The target is a HigA family addiction module antidote protein from Pseudomonadota: MKMHNPPHPGEMIEGILEDLGLGIREFARALNVSPSTVQRLVACKAAISPEMAVKLAAVLGSTPAMWLRLQAAYDLGKAEENVDVSNLTKLYKPDPISLHS

The starting binder is a nanobody, numbered sequentially along its chain: QVQLVESGGGLVQPGGSLRLSCVASGFTTSGLILGTMGWFRQAPGKEREGLSLINLYTGLTTSYSDSVKGRFTISRDNAKNTVYLQMNSLKPEDTAVYYCVAIGFSGFSLKAYWGQGTQVTVSS

Here is the predicted structure of the unmutated complex.
């Protein structure tokens, strides 16, 4: 069985910083944020805000939406592992095909 | 299969200028989206130093390394998949191997791709 376990966005950012050989202070300067902001992001202690997504897209590329989706995919994966839905009430009769969760 | 090829390096006297070019190819056939490119350098005996990155869609650049700010300028030509580094007022301490870098993504994966490097030597 294949488990969906996307990396935390902070881990991806840390990996790209290692690939680039950039330190925390250099990256913070590039983002125009404090070094502590970058430290929390890389340590997976902060979620990517919309404002940070804009900055990450500008500096590392891609789009702000991609960065927000990365955060959302991580959060959703954790919620799906930890939230029990077996006791929840269906508000309509399910189609047998739609029982895929 | 992403390939970055730098050119424009060489020997120059202090106070001189050079323009480096970096051409990216193979990103489309590799299923990659390149969003950012830039320049790094590594002087003998020193760690690699980031100079600046440029967003290929907006043209916005990061702050330059303090050691080159005001003397070096990054630019792009998206029609040619090329970025440039204009280096003015060169000093002996600018002697290094200059590397082009591109940041690409595929799905949720981000990776840096590096060129082979081009030598710049500033000598009196």
């Amino acid at each position: 069985m294949k488990m969906h376990n996307p990396p935390h966005p902070g881990e991806m950012i840390e990996g790209i910083l290692e690939d680039l050989g950039l330190g925390i202070r250099e990256f913070a300067r590039a983002l125009n944020v404090s070094p502590s902001t970058v430290q929390r992001l890389v340590a997976c202690k902060a979620a990517i805000s919309p404002e940070m997504a804009v900055k990450l897209a500008a500096v590392l590329g891609s789009t702000p939406a991609m960065w927000l989706r990365l955060q959302a995919a991580y959060d959703l994966g954790k919620a799906e592992e930890n939230v029990d839905v077996s006791n929840l009430t269906k508000l309509y009769k399910p189609d047998p095909i739609s029982l895929h969760s | 299969q992403v390939q970055l090829v730098e050119s424009g390096g060489g020997l120059v006297q202090p106070g001189g200028s050079l323009r480096l070019s970096c051409v990216a190819s193979g990103f489309t056939t590799s299923g990659l989206i390149l969003g950012t490119m830039g320049w790094f350098r590594q002087a003998p005996g020193k760690e690699r130093e980031g100079l600046s990155l440029i967003n290929l869609y907006t043209g916005l650049t990061t702050s330059y390394s303090d050691s080159v700010k005001g003397r070096f300028t990054i630019s792009r030509d998206n029609a040619k998949n090329t970025v440039y580094l204009q280096m003015n007022s060169l000093k002996p301490e600018d002697t290094a191997v200059y590397y082009c870098v591109a940041i690409g993504f595929s799905g949720f994966s981000l990776k840096a791709y590096w060129g082979q490097g081009t030598q710049v030597t500033v000598s009196s």

The site is largely helical. Target Met12, Ile16, Leu20 and Leu60 offer a hydrophobic surface to the binder's CDR3, with framework Phe40 and Trp114 also resting on target Leu20. Nearby, the target backbone from Ala57 to Gly61 forms hydrogen bonds with CDR1 and CDR2. All structures and outcomes here are computed predictions, untested by experiment. Each variant is compared with the reference, the best design up to that point.

T36Q, in CDR1, is expected to reduce affinity. The threonine hydrogen-bonds to the backbone of target Val59, Leu60 and Gly61, whereas the glutamine variant cannot be placed reliably. Glutamine is probably too long for such a close approach.

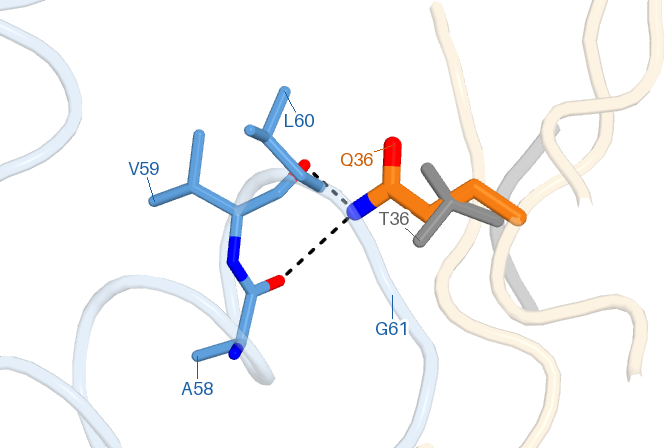
T36Q beside target Ala58 to Gly61, with the old side chain gray, the new one orange and target residues blue. Only one of the repeated predictions is pictured each time, with dashes for its possible hydrogen bonds; some don't hold up in repeat predictions, and the text doesn't count them.

With G35M, T36S, N55F and F108L together, predicted affinity falls. No dependable complex emerges. Phenylalanine lacks the amide with which CDR2 Asn55 can bond to the backbone of target Ala57 and Ala58, and methionine may crowd target Gly61 and Ser62, but neither effect is isolated.

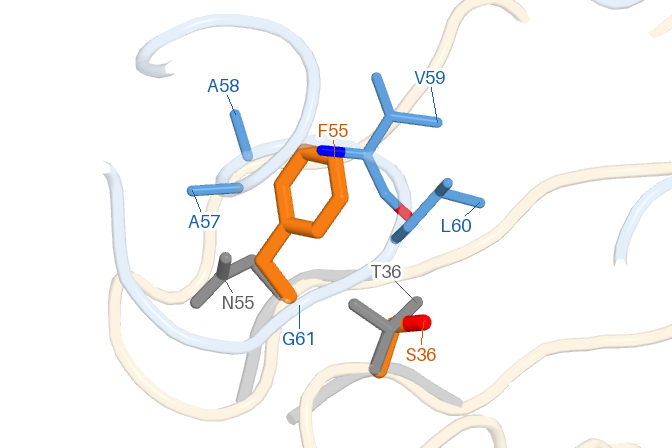
N55F and T36S laid onto the reference pose, near target Ala57 to Gly61.

T36S and F108L alone score about level with the reference. Ser36 keeps a bond to the target Leu60 backbone, and CDR3 Leu108 trades target Leu70 for Pro6 while retaining Ala73. This tolerance points to G35M, N55F or both as the previous variant's problem.

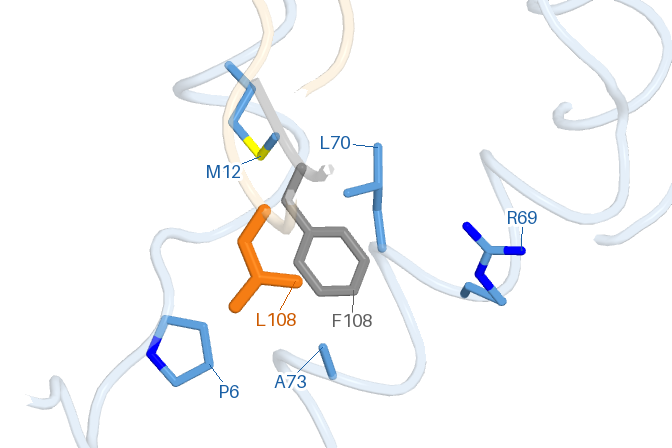
F108L among target Pro6, Met12, Leu70 and Ala73.

T62M, in CDR2, leaves predicted affinity essentially unchanged. The side chain moves from target Ala30 to Val59, apparently an even exchange of nonpolar contacts.

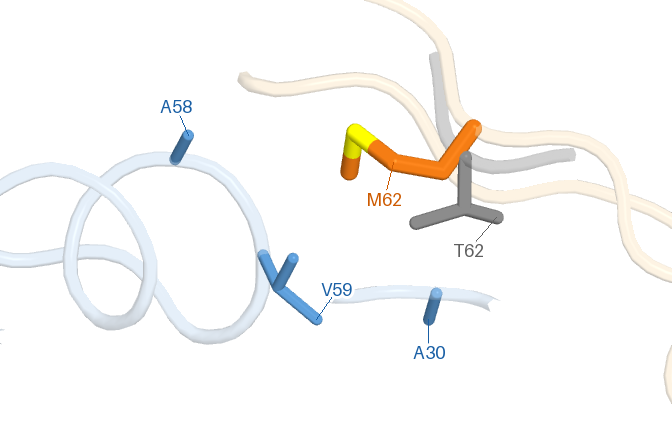
T62M near target Ala30, Ala58 and Val59.

L110I, in CDR3, is expected to enhance affinity. Leucine lies against target Met12, while isoleucine also reaches Ile16, Leu60 and Trp67. Branching closer to the backbone seems to fit this hydrophobic patch better. The binder's Ala112 gains a backbone hydrogen bond to target Asp19, although Asn55 loses its bond to target Ala58 and Ile103 leaves target Ile16. This variant becomes the reference.

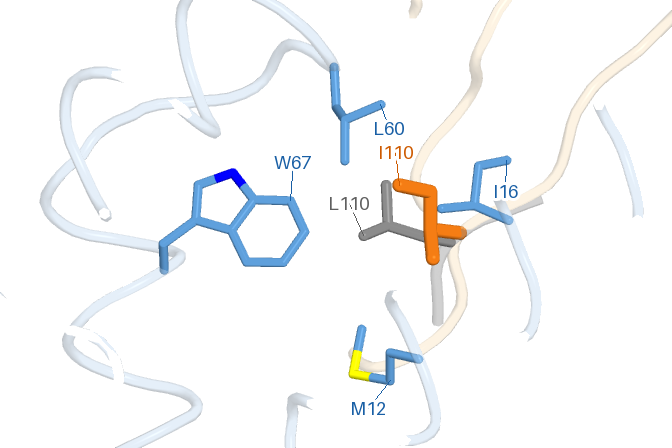
L110I among target Met12, Ile16, Leu60 and Trp67.

Combining G35T, F108S, I110L and A112N makes predicted affinity fall sharply. The binding mode becomes uncertain. The variant undoes the isoleucine gain and puts polar groups where Phe108 meets target Leu70 and Ala73 and where Ala112 meets target Asp19 and Leu20, so poorer hydrophobic packing is a plausible cause.

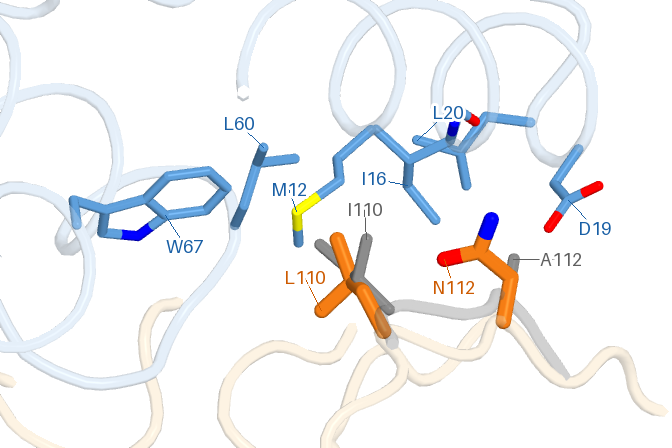
I110L and A112N laid onto the reference pose, with target Met12, Asp19, Leu20 and Trp67.

T36I scores below the reference. Isoleucine keeps threonine's branching but adds bulk and has no hydroxyl for the target backbone, and its complex is not reliably modelled. Taken with glutamine and serine, this suggests that the position needs to be both small and polar.

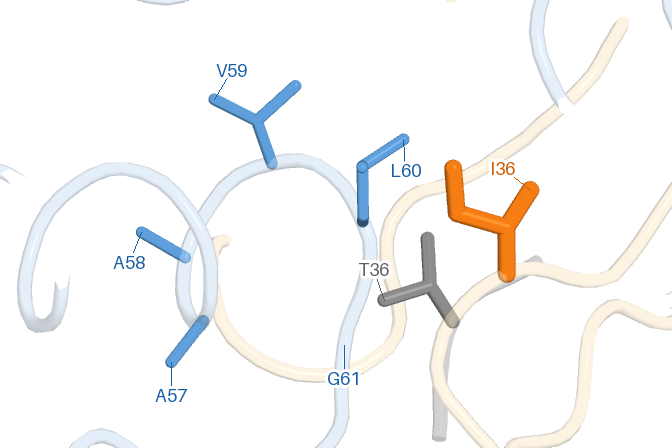
T36I beside target Ala57 to Gly61.

The set T36S, L53V, F105I and S109V is expected to reduce affinity. In the reference, CDR3 Phe105 spreads across target Leu60, Gly61, Ser62, Met66 and Trp67, of which isoleucine retains only Ser62. Binder positions 53 and 109 remain marginal, and Ser36 lacks the bond to target Val59. The missing ring is the likeliest cause, though it is not tested alone.

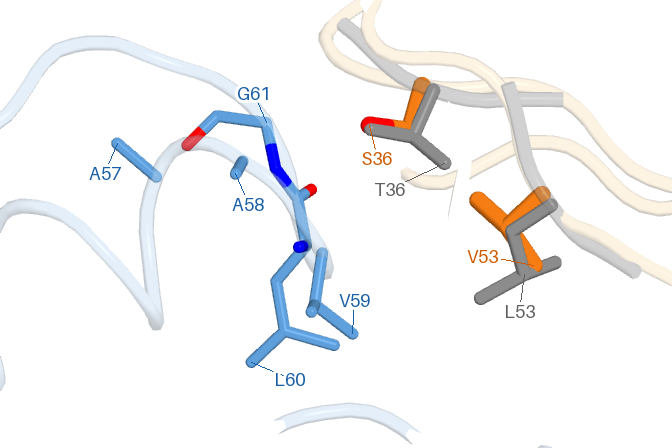
T36S and L53V near target Ala57 to Gly61.

Predicted affinity falls with T62L and F105L. Leu62 keeps target Val59 but loses Ala30, and Leu105 reaches only target Ser62. The binder also gives up hydrogen bonds from Thr36 to target Leu60 and from Ala112 to target Asp19. Since position 62 tolerates methionine, suspicion again rests on replacing the broad aromatic face at 105.

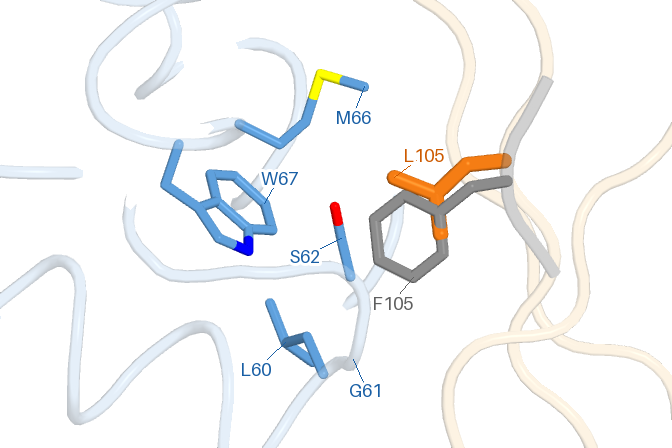
F105L against target Leu60, Ser62, Met66 and Trp67.

A variant carrying I103L, F108H, S109G and A112V, all in CDR3, scores far below the reference. Without a trustworthy structure, the cause stays open. Valine may be too bulky where alanine approaches target Asp19 and Leu20, and glycine may loosen the loop.

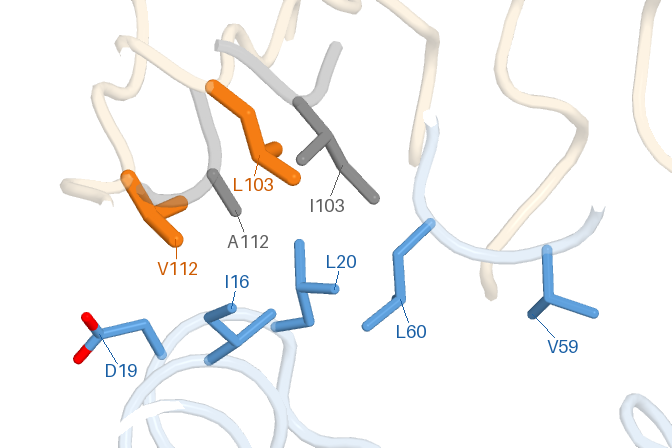
A112V and I103L laid onto the reference pose, with target Ile16, Asp19, Leu20 and Leu60.

Together, V101F, F108M, I110L and A112N are expected to reduce affinity greatly. The new contacts cannot be assigned. CDR3 Val101 and Ala112 both sit against target Leu20 in the reference, so enlarging them could cause crowding, compounding the loss of Ile110.

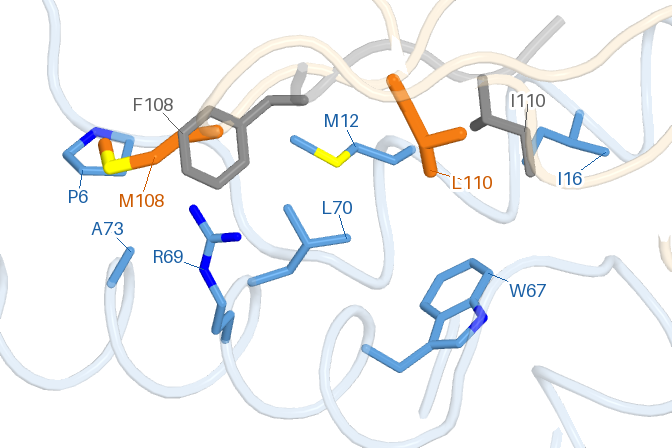
I110L and F108M laid onto the reference pose, with target Met12, Trp67, Leu70 and Ala73.

With I103V, predicted affinity holds about steady. The shorter side chain touches target Ile16 instead of Leu60, and binder Asn55 regains its bond to target Ala58. Either branched hydrophobic residue appears to serve, and the reference keeps isoleucine.

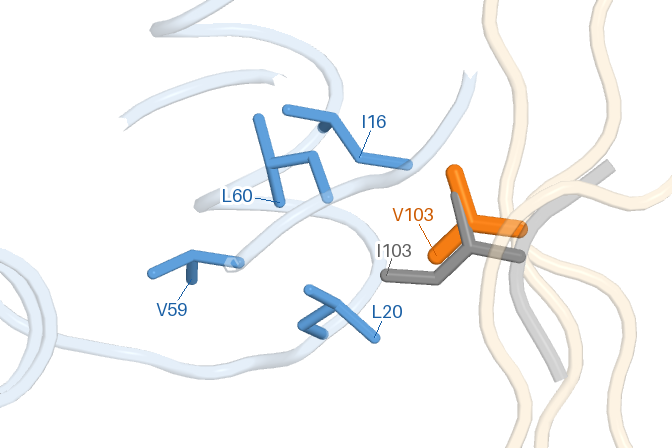
I103V among target Ile16, Leu20, Val59 and Leu60.

N55W scores below the reference. Tryptophan keeps the bond to the target Ala57 backbone, adds one to Ser62 and lies across Ala57, Ala58, Gly61 and Ser62, so the local contacts do not explain the result. Binder Val101 loses target Leu20, hinting that the large ring may shift the nanobody.

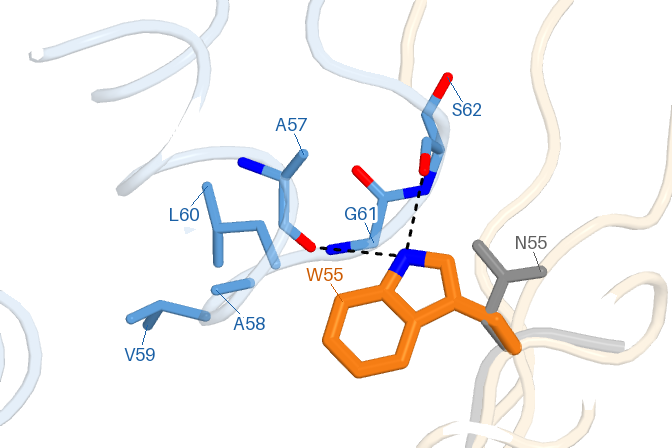
N55W with the reference binder laid onto the new pose, beside target Ala57 to Ser62.

When L53I, I103H, F105N and F108Y are combined, predicted affinity falls steeply. No convincing arrangement is found. The CDR3 substitutions all add polarity opposite nonpolar target residues, including Leu60, Met66, Trp67 and Leu70, which probably offer little to repay the loss of surrounding water.

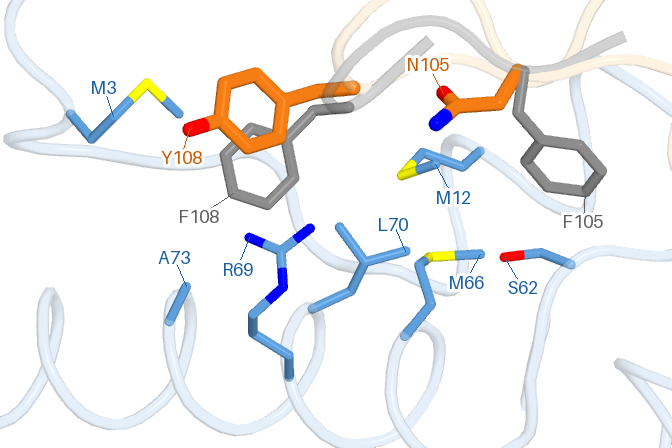
F105N and F108Y laid onto the reference pose, with target Ser62, Met66, Leu70 and Ala73.

The combination of G35Y, L53Y, I110W and K111I scores far below the reference. Its placement is unresolved. Tryptophan may overfill the patch that suits Ile110, and tyrosines may not fit where binder Gly35 and Leu53 only graze the target.

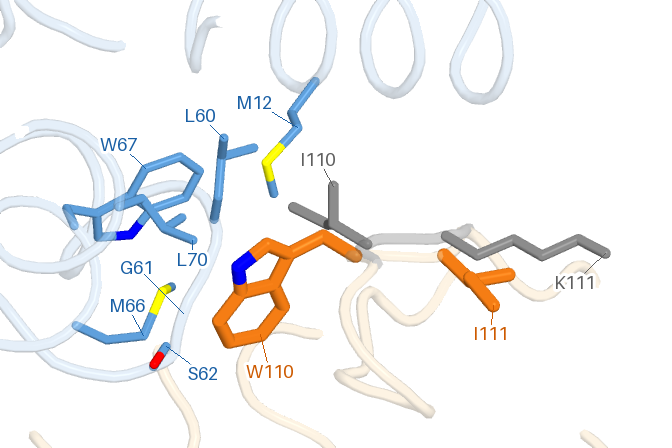
I110W and K111I laid onto the reference pose, with target Met12, Leu60, Met66 and Trp67.

Pairing T36S with K111R makes predicted affinity rise. Serine preserves threonine's bonds to the target backbone, and CDR3 Arg111, like lysine, only brushes target Ile16 and Asp19. Binder Phe108 gains target Pro7, while Val101 loses target Leu20 and Ile110 loses target Leu60. These shifts give no clear explanation, though arginine may suit the acidic Asp19. Both substitutions enter the reference.

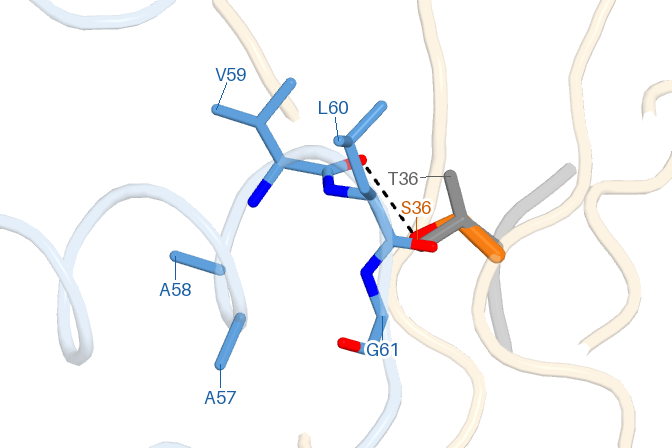
T36S beside target Ala57 to Gly61.

Adding I33D, Y57G, G107P and F108L is expected to enhance affinity greatly. The contacts do not readily account for this. CDR1 position 33 has no stable partner before or after, CDR2 Gly57 gives up tyrosine's packing with target Ser62 and Thr63, and Leu108 only skims target Pro7 and Met12, where phenylalanine covered Pro6, Pro7, Leu70 and Ala73. Binder Asn55 gains a bond to the target Ser62 backbone, while Ser36 loses its bond to target Gly61. Proline may stiffen CDR3, and removing tyrosine may let CDR2 settle, but no single substitution can be credited. All are kept.

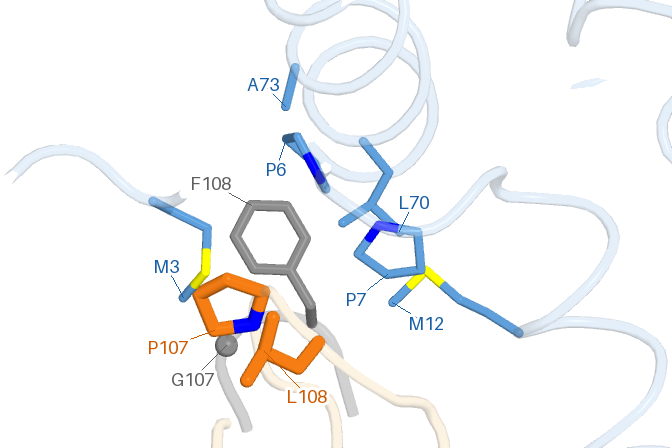
F108L and G107P near target Pro6, Pro7, Met12 and Leu70.

The best design carries I33D, T36S, Y57G, G107P, F108L, L110I and K111R, and it scores far above the start with a confidently modelled interface: QVQLVESGGGLVQPGGSLRLSCVASGFTTSGLDLGSMGWFRQAPGKEREGLSLINLGTGLTTSYSDSVKGRFTISRDNAKNTVYLQMNSLKPEDTAVYYCVAIGFSPLSIRAYWGQGTQVTVSS

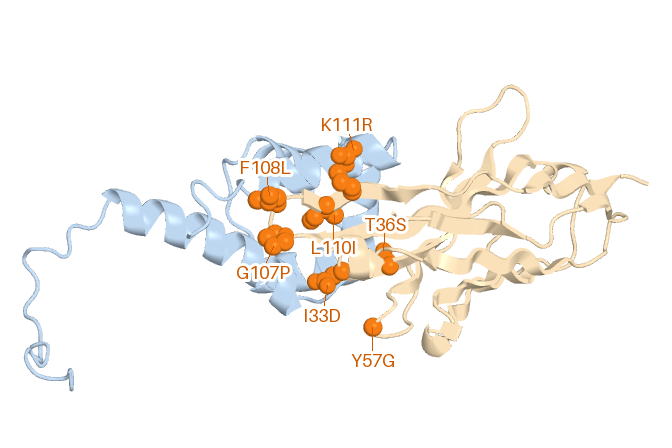
The whole final complex, with the target pale blue, the binder pale orange and side chains that differ from the start as orange spheres.

For this target, the predictions favor a closely fitted hydrophobic CDR3: Ile110 against target Met12, Ile16 and Trp67, Phe105 over target Gly61, Ser62, Met66 and Trp67, and isoleucine or valine at 103. Framework Phe40 and Trp114, never varied, cover target Leu20. Compact polar groups suit the target's exposed backbone, with binder serine or threonine at 36 and asparagine at 55. In the final model, target Asp19 forms a salt bridge with binder Arg111 and a hydrogen bond with the Ala112 backbone. The binder's Asp33, Gly57, Pro107 and Leu108 are favored as a group.

The predictions disfavor larger side chains at binder positions 36 and 55, and leucine at 110. Less directly, the combined variants argue against bulk at 35, 101, 110 or 112, polarity at 103, and loss of the aromatic ring at 105.